# Editing a nanobody against Yersinia pestis cytochrome b562

The target, probable soluble cytochrome b562 2 from Yersinia pestis: ASVADDMETIAEHYGKVLKADSTAVIKQDLQAMRVAAVDAQKGIPTKLKSKVEDSPEMKDFRHGMDVLIGEIDGALALADQGKLDEAKQAAQDFKDTRNTYHKKYR

The starting binder, a 122-residue nanobody: QVQLQESGGGLVQPGGSLRLSCAASGFTFSRVVMYWVRQAPGEGREWVSVITHIGGKKYYADSVKGRFTIARDNVKNTLYLLMDSLKSDDTAVYYCAALEIDDETGTQKTHWGQGTQVTVSS

A model of the two together, with the target as the first chain:
Amino acid sequence: ASVADDMETIAEHYGKVLKADSTAVIKQDLQAMRVAAVDAQKGIPTKLKSKVEDSPEMKDFRHGMDVLIGEIDGALALADQGKLDEAKQAAQDFKDTRNTYHKKYR
Amino acid sequence: QVQLQESGGGLVQPGGSLRLSCAASGFTFSRVVMYWVRQAPGEGREWVSVITHIGGKKYYADSVKGRFTIARDNVKNTLYLLMDSLKSDDTAVYYCAALEIDDETGTQKTHWGQGTQVTVSS
Repeated sequence: ASVADDMETIAEHYGKVLKADSTAVIKQDLQAMRVAAVDAQKGIPTKLKSKVEDSPEMKDFRHGMDVLIGEIDGALALADQGKLDEAKQAAQDFKDTRNTYHKKYR
Repeated sequence: QVQLQESGGGLVQPGGSLRLSCAASGFTFSRVVMYWVRQAPGEGREWVSVITHIGGKKYYADSVKGRFTIARDNVKNTLYLLMDSLKSDDTAVYYCAALEIDDETGTQKTHWGQGTQVTVSS
């Protein structure tokens, strides 16, 4: 999928993360977000199509996706321990991260 | 084969400090979220702290916040838990855990260590 499609998938599932009423449900949506973030990391955002693969901008984009993946994984670890509210609170971090990088490289 | 081996536990007086280590092998340590849980006698497992694979995000249970510090060394493939101001309620077996997640599917598998005993005498 394109980076744009992956970011849209992340946003859709993030909404469901905030509404989740069980650890099973939040895990499903976090997993979908993670798959999309990994796929986005492999891609080239539209704004960066003219840049070389190892440009500072591409490195920053890939780093931003790494940060997001790590934040999602942190929330998944908390959900795995049955801590729904803590997982949702951790999820606040990747909302800001996703918005920062989406705005920067849309 | 995944292996997680905890060390550094022991007997300590209230107010004391310990550093736990968890040596990891059999997976790409730098790509995996790591965490500590503990289990006191007759109780279920309680999460203690989580650290993301980049090391930028750290989460702590309220019971240990301000006293414990999680850290990782991605060169040595080692997870740490620095415990200060220990109390009798901290007495437990401490387990290292790795949450391995498949990049294609998001499917999770948790790997556990054997545990290290921490006893706070009082």

The site is largely helical. The target's Gly70, Leu76, Ala77 and Leu78 offer small or nonpolar surfaces among charged residues such as Arg34, Glu71, Asp73 and Asp80. Numbering runs sequentially along each chain, without an antibody scheme.

All structures and effects on binding here are a model's predictions, presumably reasonable but never measured. Each variant edits the incumbent, the best binder design so far.

## Thr52 to Phe, Gln108 to Tyr

Q: The binder's Thr52 rests on target Gly70, and its Gln108 hydrogen-bonds to target Gln31. Would Phe52 and Tyr108 strengthen the grip?

A: Yes, predicted binding strengthens, and both edits carry forward. Phe52 lies against target Glu71, Gly74 and Ala90. Tyr108 meets target Leu76 and hydrogen-bonds to Lys27 and Asp80. Broader packing probably helps, though neither edit can be credited alone.

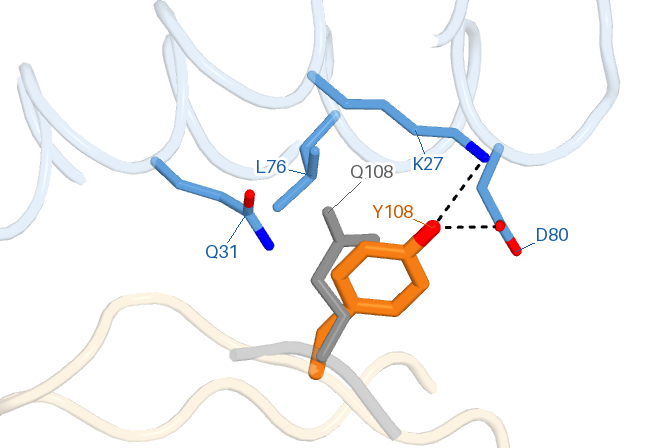
Gln108 to Tyr, with the old side chain gray, the new one orange, and target Lys27, Gln31, Leu76 and Asp80 blue. Here and below, any dashes link polar atoms that lie close in one sampled model; the discussion ignores those that don't recur across predictions.

## Val33 to Leu, Glu104 to Val, Tyr108 to Met

Q: Val33 contacts target Asp73 and Gly74, Glu104 grazes target Val35, and Tyr108 bonds to target Lys27 and Asp80. Is the variant with Leu33, Val104 and Met108 a stronger binder or a weaker one?

A: Neither; it is predicted to bind equivalently, so the incumbent stays. Leu33 adds target Ala77, Val104 remains peripheral, and Met108 keeps the packing without the hydrogen bonds. Those bonds may be dispensable, or offset by the added packing.

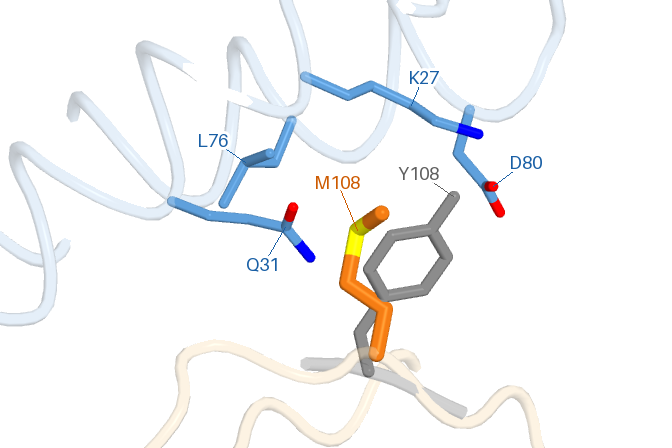
Tyr108 to Met, beside target Lys27, Gln31, Leu76 and Asp80.

## Gly55 to Ser, Glu104 to Tyr

Q: Gly55 has no lasting partner, and Glu104 only brushes target Val35. Comment on whether Ser55 with Tyr104 favours or disfavours binding.

A: The pair favours predicted binding and is kept. Ser55 hydrogen-bonds to target Glu71, which also regains a salt bridge with binder Lys57, while Tyr104 scarcely reaches Val35. Polar pairing around that carboxylate is a plausible but unproven reason.

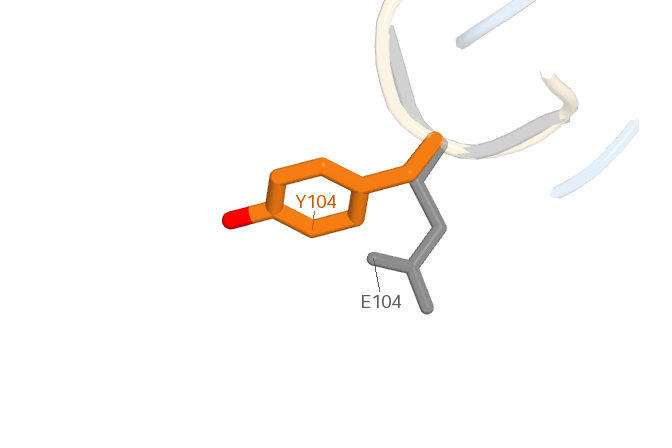
Glu104 to Tyr, with no target residue close enough to draw.

## Ile54 to Val, Gly56 to Leu

Q: Ile54 leans on target Val67, while Gly56 makes no consistent contact. Does introducing Val54 and Leu56 weaken or strengthen binding?

A: Neither; computed binding is steady, and the incumbent stands. Val54 touches target Asp66 and Val67, while binder Arg31 loses its salt bridge to Asp66. Leu56 finds no partner, so its bulk seems to go unused.

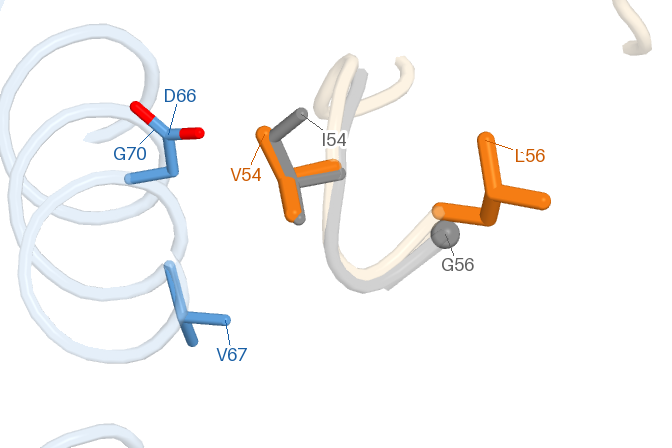
Ile54 to Val and Gly56 to Leu, near target Asp66, Val67 and Gly70.

## Val33 to Arg, Gly106 to Tyr

Q: Val33 sits against target Asp73 and Ala77, and the Gly106 backbone hydrogen-bonds to target Gln31. What happens when the binder carries Arg33 and Tyr106?

A: Predicted binding deteriorates sharply, and both edits are dropped. The variant cannot be placed reliably on the target, so contacts offer no explanation. Arginine may crowd a snug position, or tyrosine may disturb a loop shape that glycine allows.

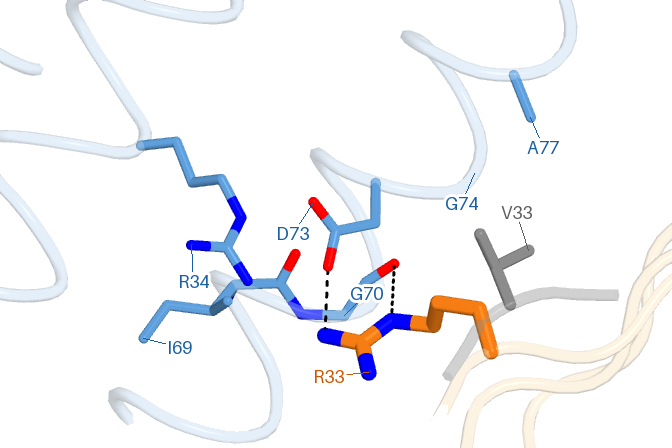
Val33 to Arg, among target residues including Asp73, Gly74 and Ala77.

## Leu99 to Val, Thr105 to Met

Q: Leu99 nestles against target Leu76 and Ala77, and Thr105 skims target Val35. Would Val99 and Met105 tighten the grip?

A: No, the modelled grip weakens, and the incumbent remains. Val99 loses Leu76 and hardly reaches Ala77, binder Tyr108 also leaves Leu76, and Met105 stays marginal. Valine is probably too short to cover this hydrophobic patch, though its effect is not isolated.

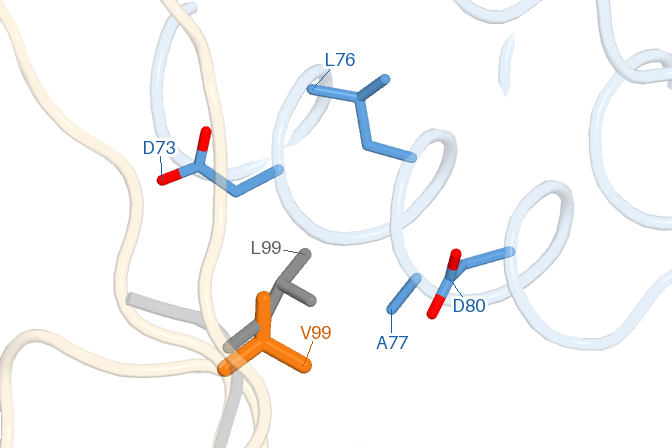
Leu99 to Val, facing target Asp73, Leu76, Ala77 and Asp80.

## His53 to Lys, Tyr59 to Leu, Asp103 to Tyr

Q: His53 contacts target Gly70 and Asp73; Tyr59 touches target Ala90 and bonds to Asp93; Asp103 forms a salt bridge with target Arg34 and touches Val38. Do Lys53, Leu59 and Tyr103 make a stronger binder or a weaker one?

A: A far weaker one, by prediction, so it is discarded. Lys53 pairs with Asp73 but sits near the target's likewise positive Arg34, while Leu59 and Tyr103 make only glancing contacts. Repelling Arg34 while removing its acidic partner may explain much of the loss.

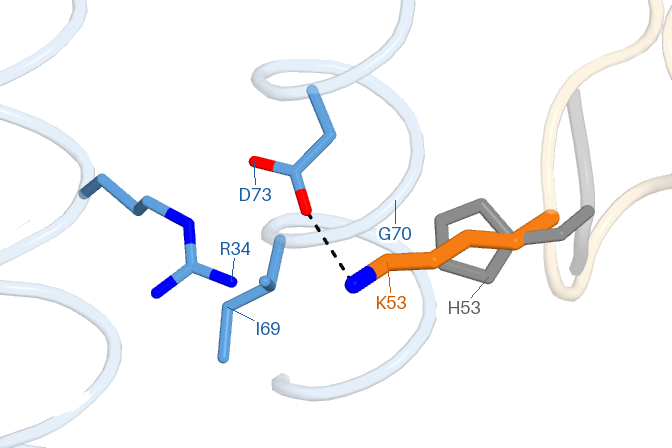
His53 to Lys, near target Arg34, Ile69, Gly70 and Asp73.

## Arg31 to Lys, His53 to Ala, Ile101 to Val

Q: Arg31 forms a salt bridge with target Asp66, His53 contacts target Gly70 and Asp73, and Ile101 meets target Arg34, Asp73 and Leu76. Comment on whether Lys31, Ala53 and Val101 favour or disfavour binding.

A: They favour computed binding, and this variant becomes the incumbent. Lys31 and Ala53 largely withdraw from the target, while Val101 keeps the same partners. Binder Val33 gains target Gly74, and binder Phe52 gains target Leu78, so smaller side chains may let their neighbours settle closer.

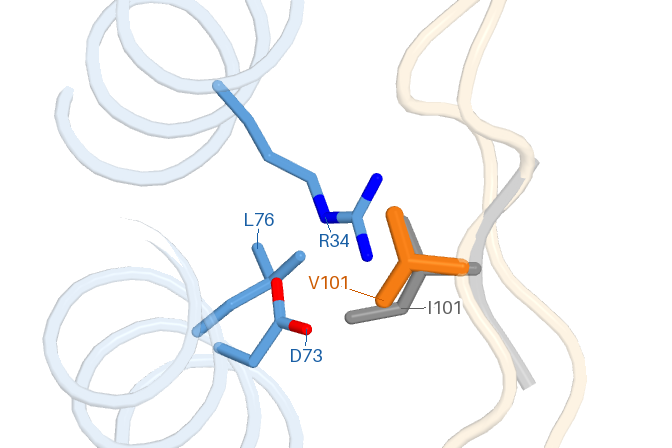
Ile101 to Val, against target Arg34, Asp73 and Leu76.

## Ile54 to Val, Lys58 to Thr

Q: Ile54 touches target Val67, and Lys58 has no regular partner. Does substituting Val54 and Thr58 weaken or strengthen binding?

A: Neither; expected binding holds steady, and the incumbent stays. Val54 again adds target Asp66, Thr58 remains unengaged, and binder Ser55 loses its bond to target Glu71. Either branched side chain appears adequate at 54.

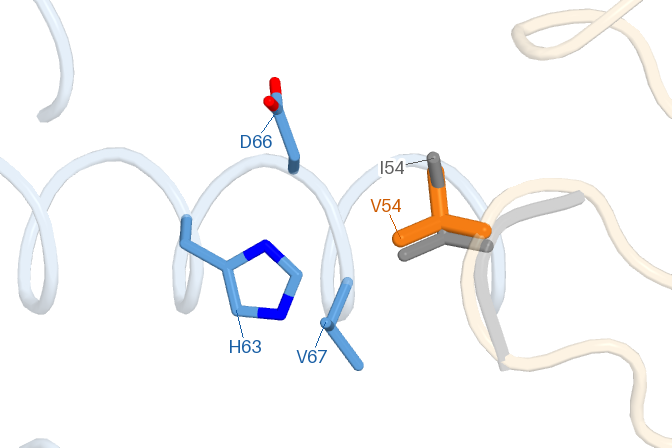
Ile54 to Val, beside target His63, Asp66 and Val67.

## Val101 to Tyr, Asp103 to Tyr, Thr105 to Val

Q: Val101 contacts target Arg34, Asp73 and Leu76, Asp103 pairs with that arginine, and Thr105 grazes target Val35. What happens with Tyr101, Tyr103 and Val105?

A: Binding is predicted to deteriorate, so none is kept. Tyr101 retains only Arg34, Tyr103 replaces the salt bridge with a hydrogen bond, and Val105 has no stable contact. Binder Gly106 also loses target Gln31, suggesting that the bulky rings displace the loop.

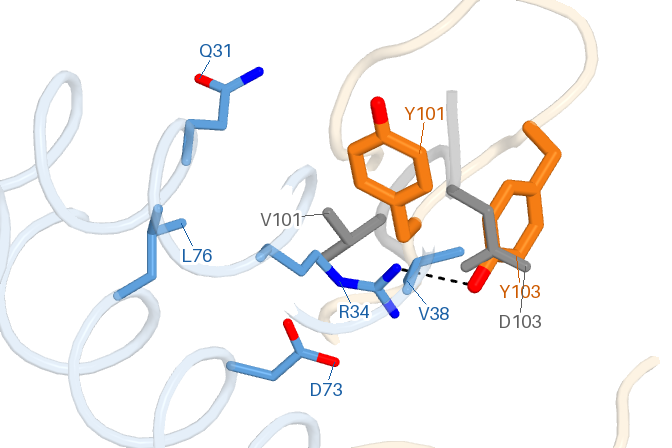
Val101 to Tyr and Asp103 to Tyr, with target Gln31, Arg34, Val38, Asp73 and Leu76.

## Phe52 to Leu, Thr107 to Gln

Q: Phe52 spans target Glu71, Gly74, Leu78 and Ala90, while Thr107 brushes target Gln31. Would Leu52 and Gln107 strengthen the grip?

A: No, predicted binding stays roughly where it was, and the incumbent holds. Leu52 keeps Glu71 and Gly74, and Gln107 remains peripheral. A new salt bridge from binder Lys57 to target Asp93 may offset the lost packing.

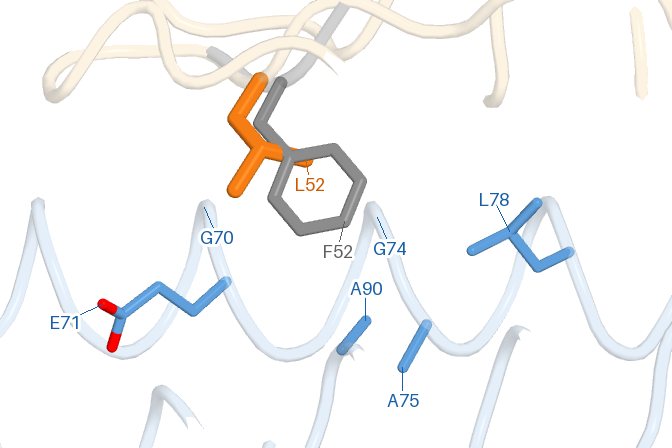
Phe52 to Leu, with target residues including Glu71, Gly74, Leu78 and Ala90.

## Ala53 to Pro, Ser55 to Gly

Q: Ala53 just reaches target Gly70, and Ser55 hydrogen-bonds to target Glu71. Is the variant with Pro53 and Gly55 stronger or weaker than the incumbent?

A: Neither; its modelled binding is equivalent, and it is not adopted. Pro53 rests on Gly70, while Gly55 gives up the hydrogen bond. That bond seems inessential, at least alongside proline.

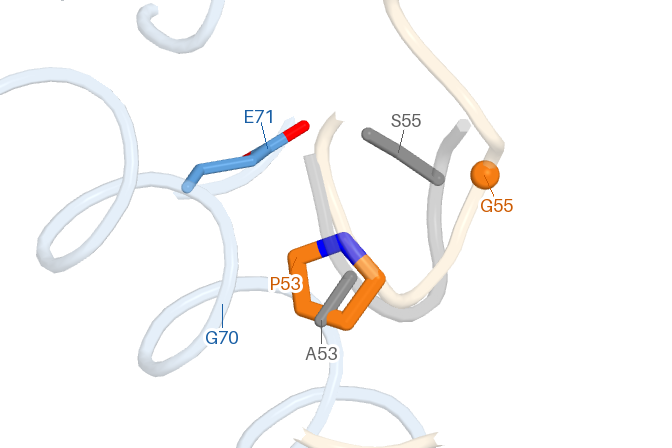
Ala53 to Pro and Ser55 to Gly, beside target Gly70 and Glu71.

## Tyr104 to Glu, Tyr108 to Thr

Q: Tyr104 skims target Val35, while Tyr108 contacts target Leu76 and bonds to Lys27 and Asp80. Comment on whether Glu104 with Thr108 favours or disfavours binding.

A: The pair is predicted to do neither, leaving the incumbent in place. Glu104 stays marginal, and Thr108 preserves the hydrogen bonds and the Leu76 contact. A small hydroxyl-bearing residue can apparently stand in for tyrosine.

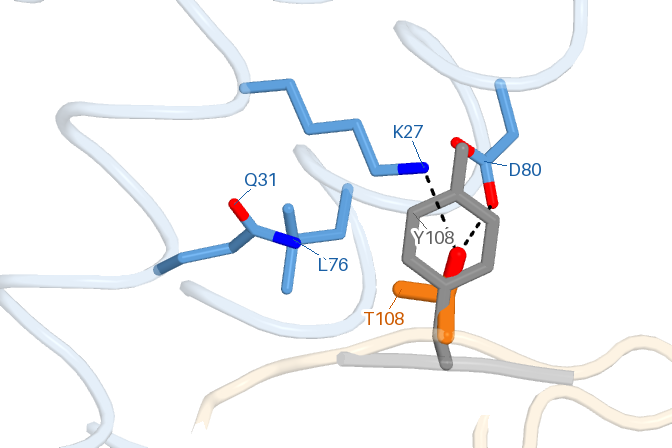
Tyr108 to Thr, near target Lys27, Gln31, Leu76 and Asp80.

## Phe52 to Ile, Tyr108 to Thr

Q: Phe52 covers target Glu71, Gly74, Leu78 and Ala90, and Tyr108 engages target Lys27, Leu76 and Asp80. Does combining Ile52 with Thr108 weaken or strengthen binding?

A: Neither; computed binding is steady, and the incumbent remains. Ile52 retains Glu71 and Gly74, and Thr108 again makes the hydrogen bonds. Neither position seems to require an aromatic ring.

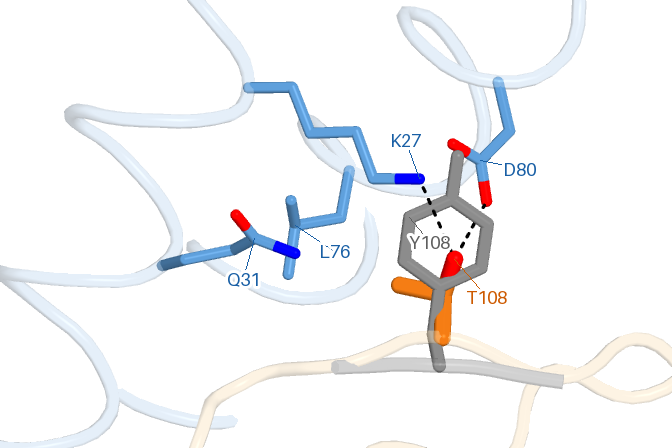
Tyr108 to Thr, alongside target Lys27, Gln31, Leu76 and Asp80.

## Tyr59 to Val, Thr107 to Arg

Q: Tyr59 touches target Ala90 and hydrogen-bonds to Asp93, while Thr107 grazes target Gln31. What happens when the binder carries Val59 and Arg107?

A: Binding is expected to stay level, so the incumbent is retained. Val59 loses contact, and Arg107 remains marginal. Binder Lys57 now meets Ala90 and forms a salt bridge with Asp93, perhaps covering for the tyrosine.

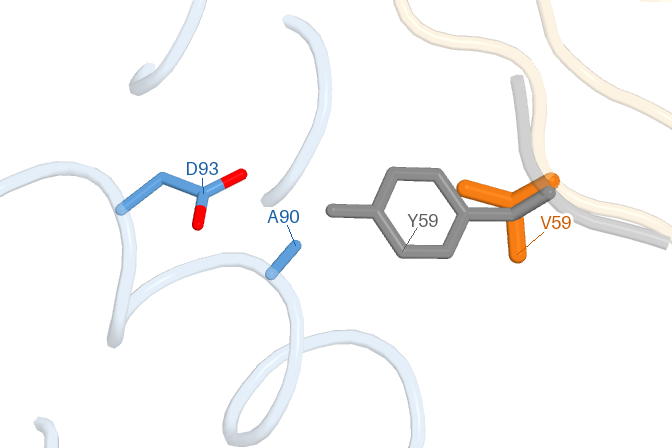
Tyr59 to Val, opposite target Ala90 and Asp93.

## What this target wants from a binder

The best design, predicted to bind far better than the start: QVQLQESGGGLVQPGGSLRLSCAASGFTFSKVVMYWVRQAPGEGREWVSVIFAISGKKYYADSVKGRFTIARDNVKNTLYLLMDSLKSDDTAVYYCAALEVDDYTGTYKTHWGQGTQVTVSS

It carries Arg31 to Lys, Thr52 to Phe, His53 to Ala, Gly55 to Ser, Ile101 to Val, Glu104 to Tyr and Gln108 to Tyr, and its interface is modelled with confidence.

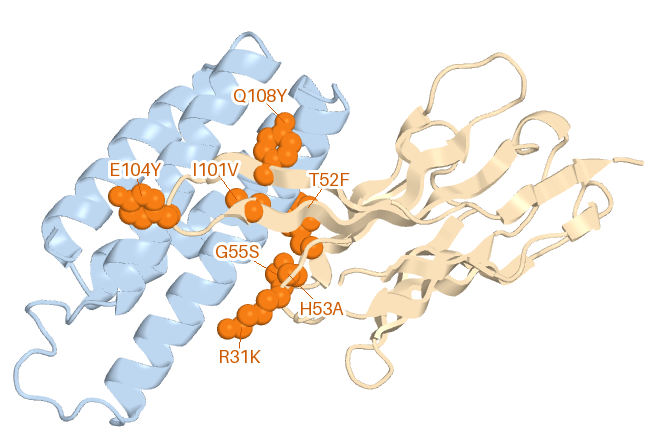
The whole final complex, with the target pale blue, the binder pale orange, and side chains that differ from the start as orange spheres.

The predictions favour a fitted nonpolar core, with binder Val33, Leu99 and Val101 covering the target helix from Asp73 to Ala77. Binder Tyr35, Trp47 and Val50, never edited, extend it toward target Leu78 and Gln81. They also favour a sizeable hydrophobe at 52 (Phe, Leu or Ile) over target Gly74, a compact residue at 53, and a side chain at 108 that reaches target Leu76 (Tyr, Thr or Met).

At the rim, the favoured design pairs binder Asp103 with target Arg34 and the binder Gly106 backbone with target Gln31. Contacts from binder Ser55, Lys57 and Tyr59 to target Glu71 and Asp93 look more exchangeable.

Because edits came in groups, individual blame is inferred. Still, the predictions argue against arginine at 33 with tyrosine at 106, shortening Leu99, tyrosines at 101 and 103, and positive charge beside target Arg34.